Engineer: The target is a DUF2187 domain-containing protein: MSEENREEKKKKFGFYHRKGEKIKVVFKDGKAVTGTLLWVPPYEVIIETEDGKELTIFKHAIKYVYVLD

The starting antibody Fv, with heavy (HC) and light (LC) chains each numbered sequentially, is: VH: EVQLVQSGGDLVQPGGSLRLSCAVSGFTFNKYAMTWVRQAPGRGLEWVSLIFLYGSTRYADSVKGRFTISRDNSKNTLYLQMNSLRVEDTAVYYCARFGDGKSYLNGLVYWGQGTLVTVSS VL: DIQMTQSPSALSASVGDRVTITCQASQDIDDELNWYQQKPGKAPKLLIYDASTLHTGVPSRFSGGGSGTDFTFTISSLQPEDIATYYCHQTYNPGPTFGQGTKVELK

Predicted starting complex, target first:
């Protein structure tokens, strides 16, 4: 696989390709929330928690994100 | 084998109500988003509604406030409750599931057989 | 809502012709675009997902391309069984809308 082909495949592994996956969002204050990734608009991450609540999370509040199994 | 078996289509009068059902088998229902798509006679496909794993919902503007999508994970069944029906709601209604087992990705691979809803006097 | 606009609405072609259908999105949808074939009285059949990936069992004469807002669908050599209506469909956001369809007829 050429270096250019590897770069193109890396572009396809962006965060928005994780829609439908269970994720854990860790905030800059150390708190965390878990839910199903619904959509990633330009400035937000939108998840559905297991109790059926939809959360709009602003990206600048996020420290990092895990994809869970 | 994945199966989506639809029921509940009927002839109803304007202003009436109807509930469509989509019984599923061959996959773990509670791990998938589900959708309804309709097609008026001689017309194109129109997305109607989507429901996520834990009950979050989305609706096309043409049906908001009148239609309610729901799911019963214990019965492996998807529903569409249609109220205040109009002549323009006349269509074949399909339930469908995406190809990716964990997301609403990879297109709509599995479709129900379709059920006709006719709204007329 | 993201609006999907197909062109043309209908076309006539002969067996063996190259057929091209375009689809434009009202905003950038990356590669989250699918193509379906539908014959009268039948449920739609997925042909292509992620703009260019052929679904399992789909003949290689079908192909798709594009990203962002402009997408193409091509049948390299039209066969009689390809007479149908074709739809594009975006799954970028949780309001997954369809194009209006393109009817392909035999000349």

Analyst: Every structure and every effect on binding here is a computational prediction, not a measurement.

Engineer: The first round makes HC Leu53 to Tyr, HC Tyr104 to Leu and LC Asp30 to Glu. What do the old residues touch?

Analyst: HC Leu53 grazes target Thr36 and Glu48, HC Tyr104 engages target Lys19 and the Leu38 backbone, and LC Asp30 hydrogen-bonds to target Tyr16. The modelled interaction holds level, so the starting design remains the reference. In a shifted pose, HC Leu104 gains a backbone bond to target Lys19, perhaps offsetting the lost bonds.

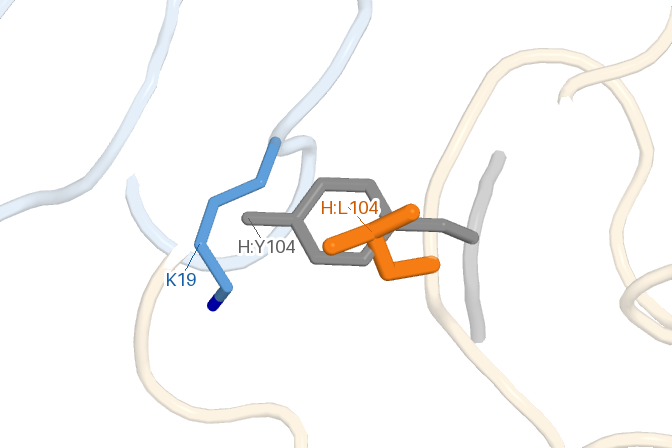
HC Tyr104 to Leu beside target Lys19, with the old binder overlaid on the new pose (old side chain gray, new orange, target blue). Dashes in these pictures mark polar contacts in a single prediction; only those that persist from model to model count as bonds in the text.

Engineer: What about HC Tyr54 to Pro, HC Tyr104 to Trp, LC Thr91 to Ser and LC Asn93 to Asp?

Analyst: HC Tyr54 lies against target Glu48 and Glu50, its backbone bonding to Glu48. HC Tyr104 and LC Thr91 meet target Lys19, and LC Asn93 rests on target Trp39. This variant is less likely to bind, by the model, and has no reliable pose. Proline lacks a backbone NH, making it a suspect, though no substitution is isolated.

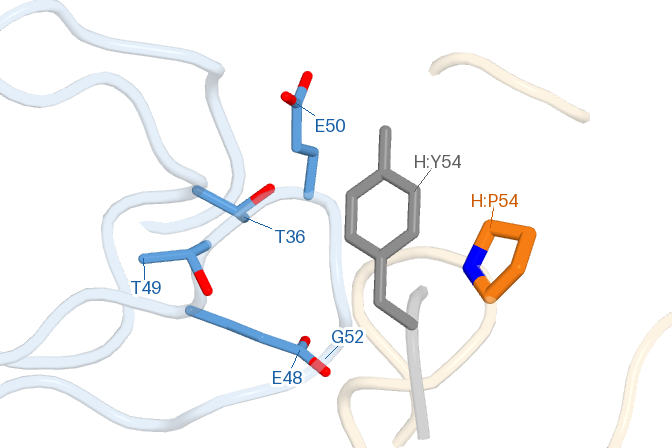
HC Tyr54 to Pro, with target Thr36, Glu48, Glu50 and neighbours.

Engineer: And HC Tyr54 to Phe alone, at that same spot against target Glu48 and Glu50?

Analyst: Predicted binding is essentially unchanged, and the reference stays. Phenylalanine preserves the packing and backbone bond, so the hydroxyl seems dispensable.

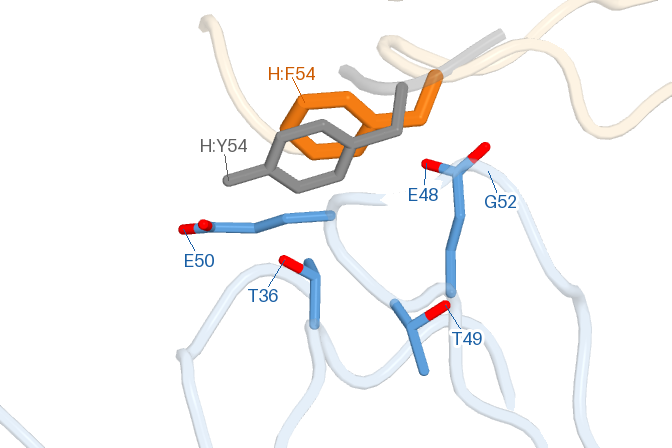
HC Tyr54 to Phe, with target Glu48, Thr49 and Glu50.

Engineer: Next door in CDR-H2, what does HC Gly55 to Pro do?

Analyst: The glycine's backbone also bonds to target Glu48. The model finds binding about as likely as before, so glycine stays. Proline makes no lasting contact and HC Ser56 loses its bond to target Glu54, but the pose moves and LC Tyr92 settles against target Trp39, possibly compensating.

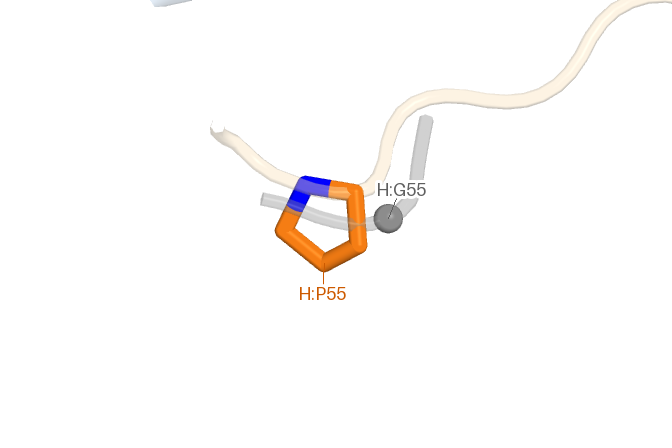
HC Gly55 to Pro, with the old binder overlaid on the new pose and no target residue near enough to draw.

Engineer: Suppose we combine HC Phe52 to Leu, HC Ser103 to Phe and HC Tyr104 to Val.

Analyst: HC Phe52 rests on target Leu38, while HC Ser103 and Tyr104 bond to the backbones of target Lys19 and Leu38, respectively. The result is expected to be a weaker binder and is dropped. No dependable pose emerges, so blaming the loss of the rings around target Leu38 is only a guess.

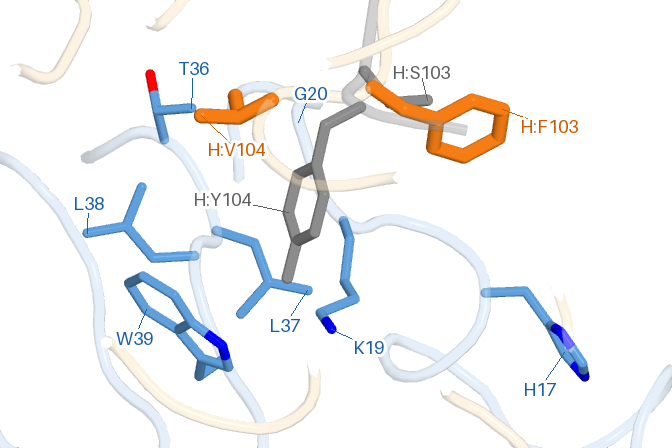
HC Tyr104 to Val and HC Ser103 to Phe, with target Lys19, Gly20, Leu38 and Trp39.

Engineer: How about HC Ser56 to Leu, HC Ser103 to Ala and HC Tyr104 to Trp?

Analyst: HC Ser56 bonds to target Glu48 and Glu54, and the other two meet target Lys19. The modelled interaction gets stronger, making this the new reference. The pose adjusts: HC Leu56 keeps the backbone bond and lies along both glutamates, HC Trp104 rests on target Lys19, and HC Ala103 only skims it. HC Leu53 adds a backbone bond to target Glu48. Covering the carbon stems of these charged side chains may help, but credit belongs to the set.

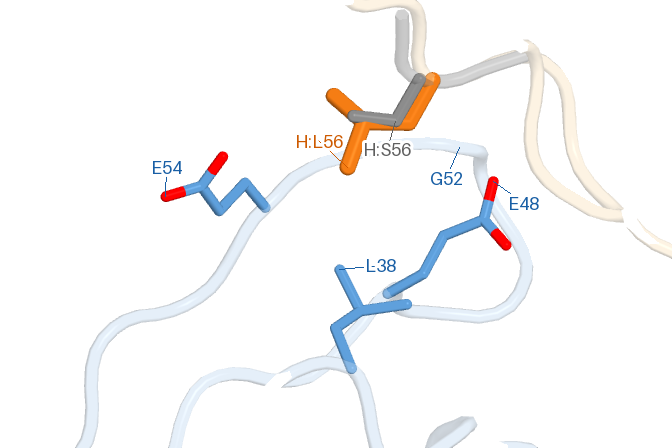
HC Ser56 to Leu, with target Leu38, Glu48, Gly52 and Glu54.

Engineer: From there, take HC Leu56 to Ser, HC Trp104 to Tyr, HC Leu105 to Gly and LC Thr91 to Leu.

Analyst: The first two have the contacts just described. HC Leu105 brushes target Arg18 and Lys19, and LC Thr91 bonds to that lysine through its backbone. Expected binding stays about even, and nothing is kept. With the pose shifted, HC Ser56 regains target Glu54, HC Tyr104 packs against target Lys19 and Leu38, and LC Leu91 retains the backbone bond. So the leucine and tryptophan are not indispensable in every setting.

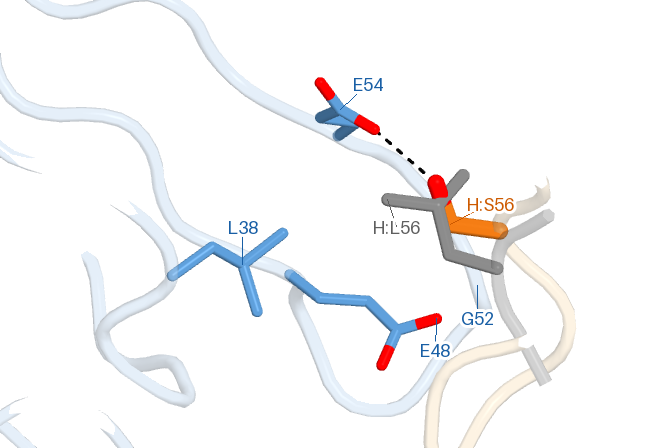
HC Leu56 to Ser, with target Leu38, Glu48, Gly52 and Glu54.

Engineer: What follows from HC Tyr54 to Phe, HC Gly55 to Lys, HC Leu56 to Ile and LC Asn93 to Arg?

Analyst: The HC positions all bond to target Glu48, and LC Asn93 sits on target Trp39. Binding becomes less likely, by the model, so the reference stands. Those contacts survive, and although LC Glu32 stops packing against target Lys19, that also happened in the previous round. The contacts offer no clear explanation.

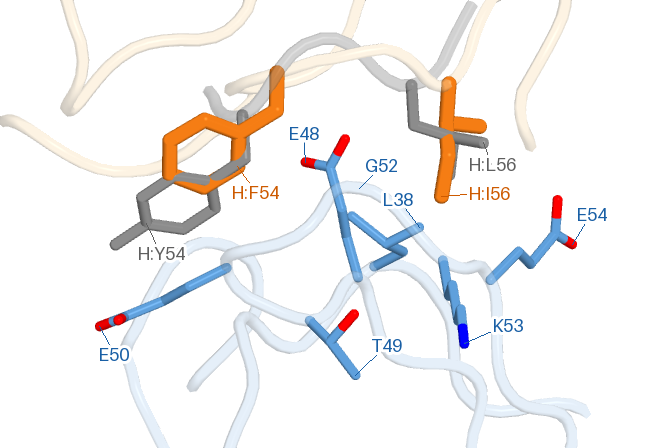
HC Leu56 to Ile and HC Tyr54 to Phe, with target Leu38, Glu48, Glu50 and Glu54.

Engineer: Over in CDR-L1, what about LC Asp30 to Arg?

Analyst: In the reference, the aspartate lies against target Phe13. This variant is expected to be a stronger binder and becomes the reference. Arginine packs on target Tyr16 and bonds to the target Val40 backbone. As the pose shifts, LC Asp31 gains a salt bridge to target Lys12 and bonds to target Tyr16 and His17. This substitution acts alone, probably through its longer reach and the repositioned neighbour.

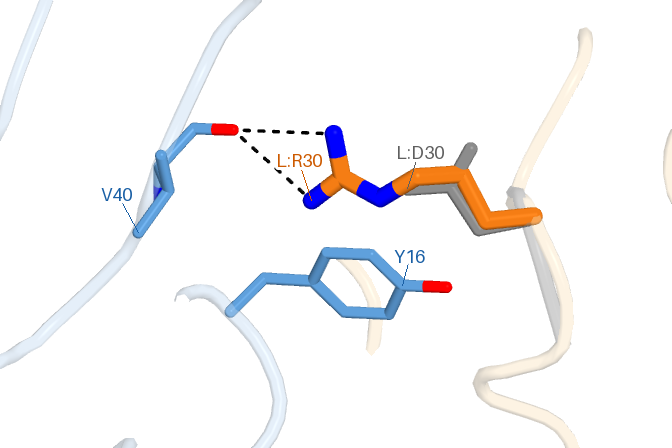
LC Asp30 to Arg, with target Tyr16 and Val40 and the old binder overlaid on the new pose.

Engineer: Now consider HC Leu56 to Asp, HC Asp100 to Ser and LC Thr56 to Asn.

Analyst: Only HC Leu56 has steady contacts, with target Glu48 and Glu54. The modelled interaction gets much weaker, and the set is discarded. HC Asp56 puts a negative charge beside both glutamates, so repulsion is the likely cause. The other new residues hardly reach the target.

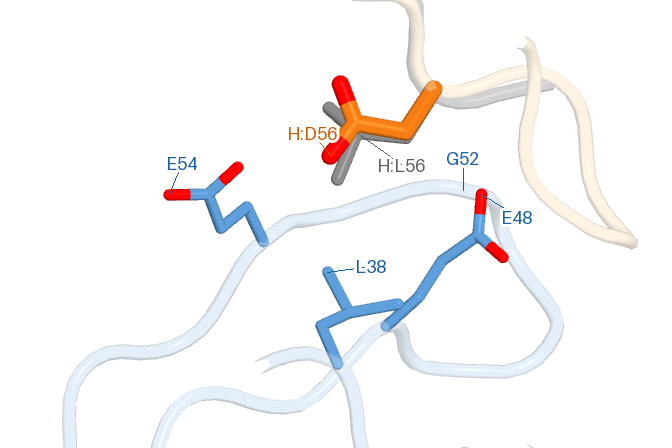
HC Leu56 to Asp, with target Leu38, Glu48, Gly52 and Glu54.

Engineer: What happens with HC Arg58 to Lys, HC Leu105 to Gly, LC Glu32 to Gln and LC Thr91 to Val?

Analyst: HC Arg58 forms a salt bridge with target Glu54, and HC Leu105 leans on target His17. LC Glu32 pairs with target Lys19, which the LC Thr91 backbone also holds. The design is far more likely to bind, by the model, and takes over as reference. HC Lys58 keeps the bridge, while LC Gln32 and Val91 hydrogen-bond to target Lys19. HC Lys102 escapes the like charge of target Arg18 and bonds to the target His17 backbone, and HC Ala103 bonds to target Gly20. Glycine may let CDR-H3 settle closer, though it brought no net predicted gain in its earlier combination.

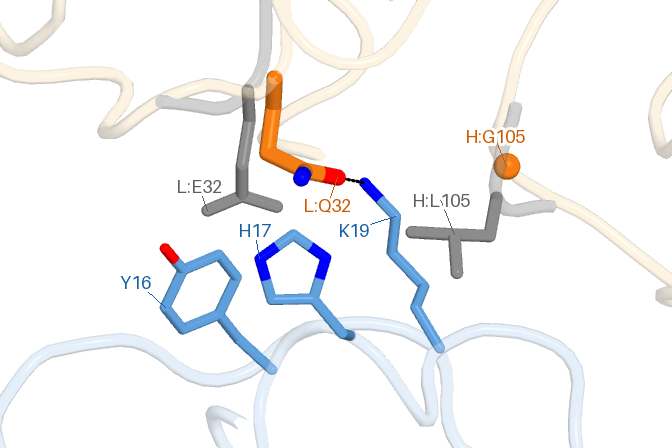
LC Glu32 to Gln and HC Leu105 to Gly, with target Tyr16, His17 and Lys19.

Engineer: And HC Leu53 to Gly, HC Tyr54 to Phe and HC Gly55 to Ala?

Analyst: Each bonds to target Glu48 through its backbone. A weaker binder is expected, so the reference is retained. HC Gly53 loses that bond while the others keep theirs. Added loop flexibility could be responsible, though alanine's part is not separated.

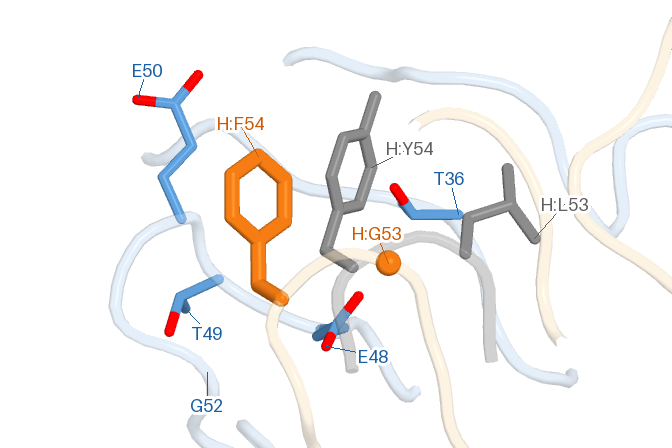
HC Tyr54 to Phe and HC Leu53 to Gly, with target Thr36, Glu48 and Glu50.

Engineer: What does HC Asp100 to Ser do by itself?

Analyst: The aspartate only grazes target Lys9. The modelled interaction hardly moves, and aspartate stays. Serine makes no stable contact, which supports blaming HC Asp56 for the earlier drop.

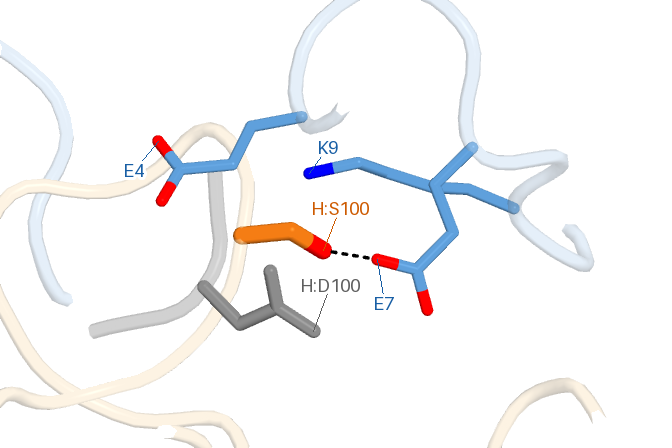
HC Asp100 to Ser, with target Glu4, Glu7 and Lys9.

Engineer: How does LC Tyr92 to Thr fare?

Analyst: The tyrosine lies against target Trp39. Binding is predicted to be much the same, leaving the reference in place. Threonine makes only glancing contact, but LC Asp31 gains a bond to target Tyr16, which may balance the loss.

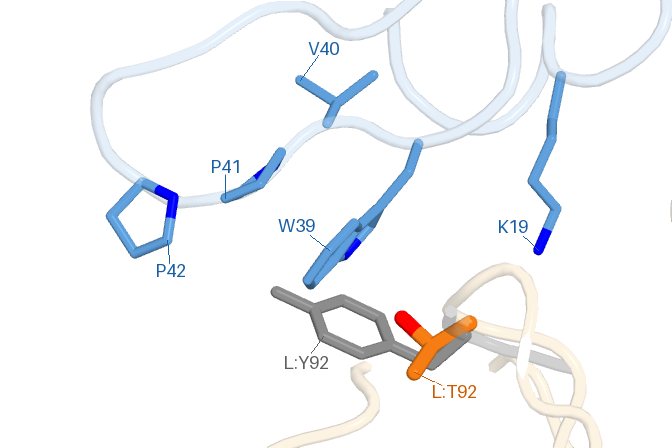
LC Tyr92 to Thr, with target Lys19, Trp39 and Val40.

Engineer: What about HC Leu56 to Ser, HC Trp104 to Tyr, LC Arg30 to Asp and LC Gln32 to Glu?

Analyst: HC Leu56 covers target Glu48 and Glu54, and HC Trp104 spans target Lys19, Gly20 and Leu38. LC Arg30 and Gln32 both pack on target Tyr16. These reversions are expected to give a much weaker binder and are dropped. The bonds to the target Leu38 and Val40 backbones disappear, as does the packing on target Glu54. LC Glu32 regains its salt bridge to target Lys19, apparently without making up for them.

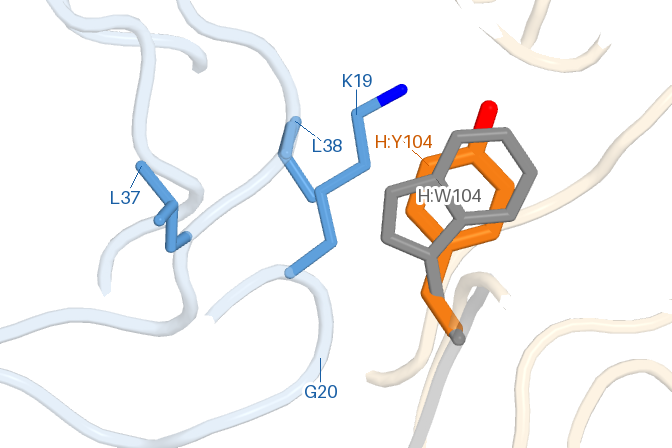
HC Trp104 to Tyr, with target Lys19, Gly20, Leu37 and Leu38.

Engineer: Which design comes out best overall?

Analyst: The reference from round eleven, with a confidently modelled interface, is expected to be a far stronger binder than the start. It carries HC Leu56, Lys58, Ala103, Trp104 and Gly105, plus LC Arg30, Gln32 and Val91: VH: EVQLVQSGGDLVQPGGSLRLSCAVSGFTFNKYAMTWVRQAPGRGLEWVSLIFLYGLTKYADSVKGRFTISRDNSKNTLYLQMNSLRVEDTAVYYCARFGDGKAWGNGLVYWGQGTLVTVSS VL: DIQMTQSPSALSASVGDRVTITCQASQDIRDQLNWYQQKPGKAPKLLIYDASTLHTGVPSRFSGGGSGTDFTFTISSLQPEDIATYYCHQVYNPGPTFGQGTKVELK

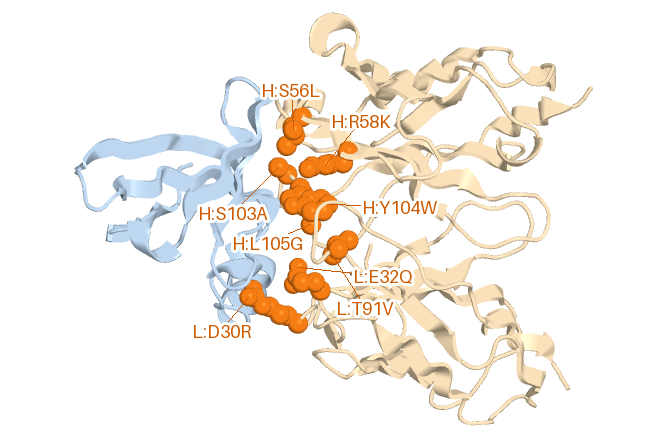
The whole final complex, target pale blue and binder pale orange, with side chains that differ from the start as orange spheres.

Engineer: So what does this target want from a binder?

Analyst: At the target's acidic strands, the predictions favor backbone bonds from HC 53 to 56 onto Glu48, an aromatic ring at HC 54, leucine at HC 56 and a positive charge at HC 58 facing Glu54. Around target Lys19, Gly20 and Leu38, they favor keeping HC Phe52, with a large aromatic at HC 104 between small neighbours. Near target Tyr16, arginine at LC 30 has the clearest individual support, accompanied by glutamine at LC 32. LC 91 holds target Lys19 through its backbone and tolerates hydrophobic side chains, while LC 92 to 94 cover target Trp39.

The predictions argue most against a negative charge at HC 56 and against undoing the HC 56, HC 104 and CDR-L1 substitutions together. Proline at HC 54, glycine at HC 53 and stripping the rings from both HC 52 and HC 104 also look unfavorable, though each appears only alongside other substitutions.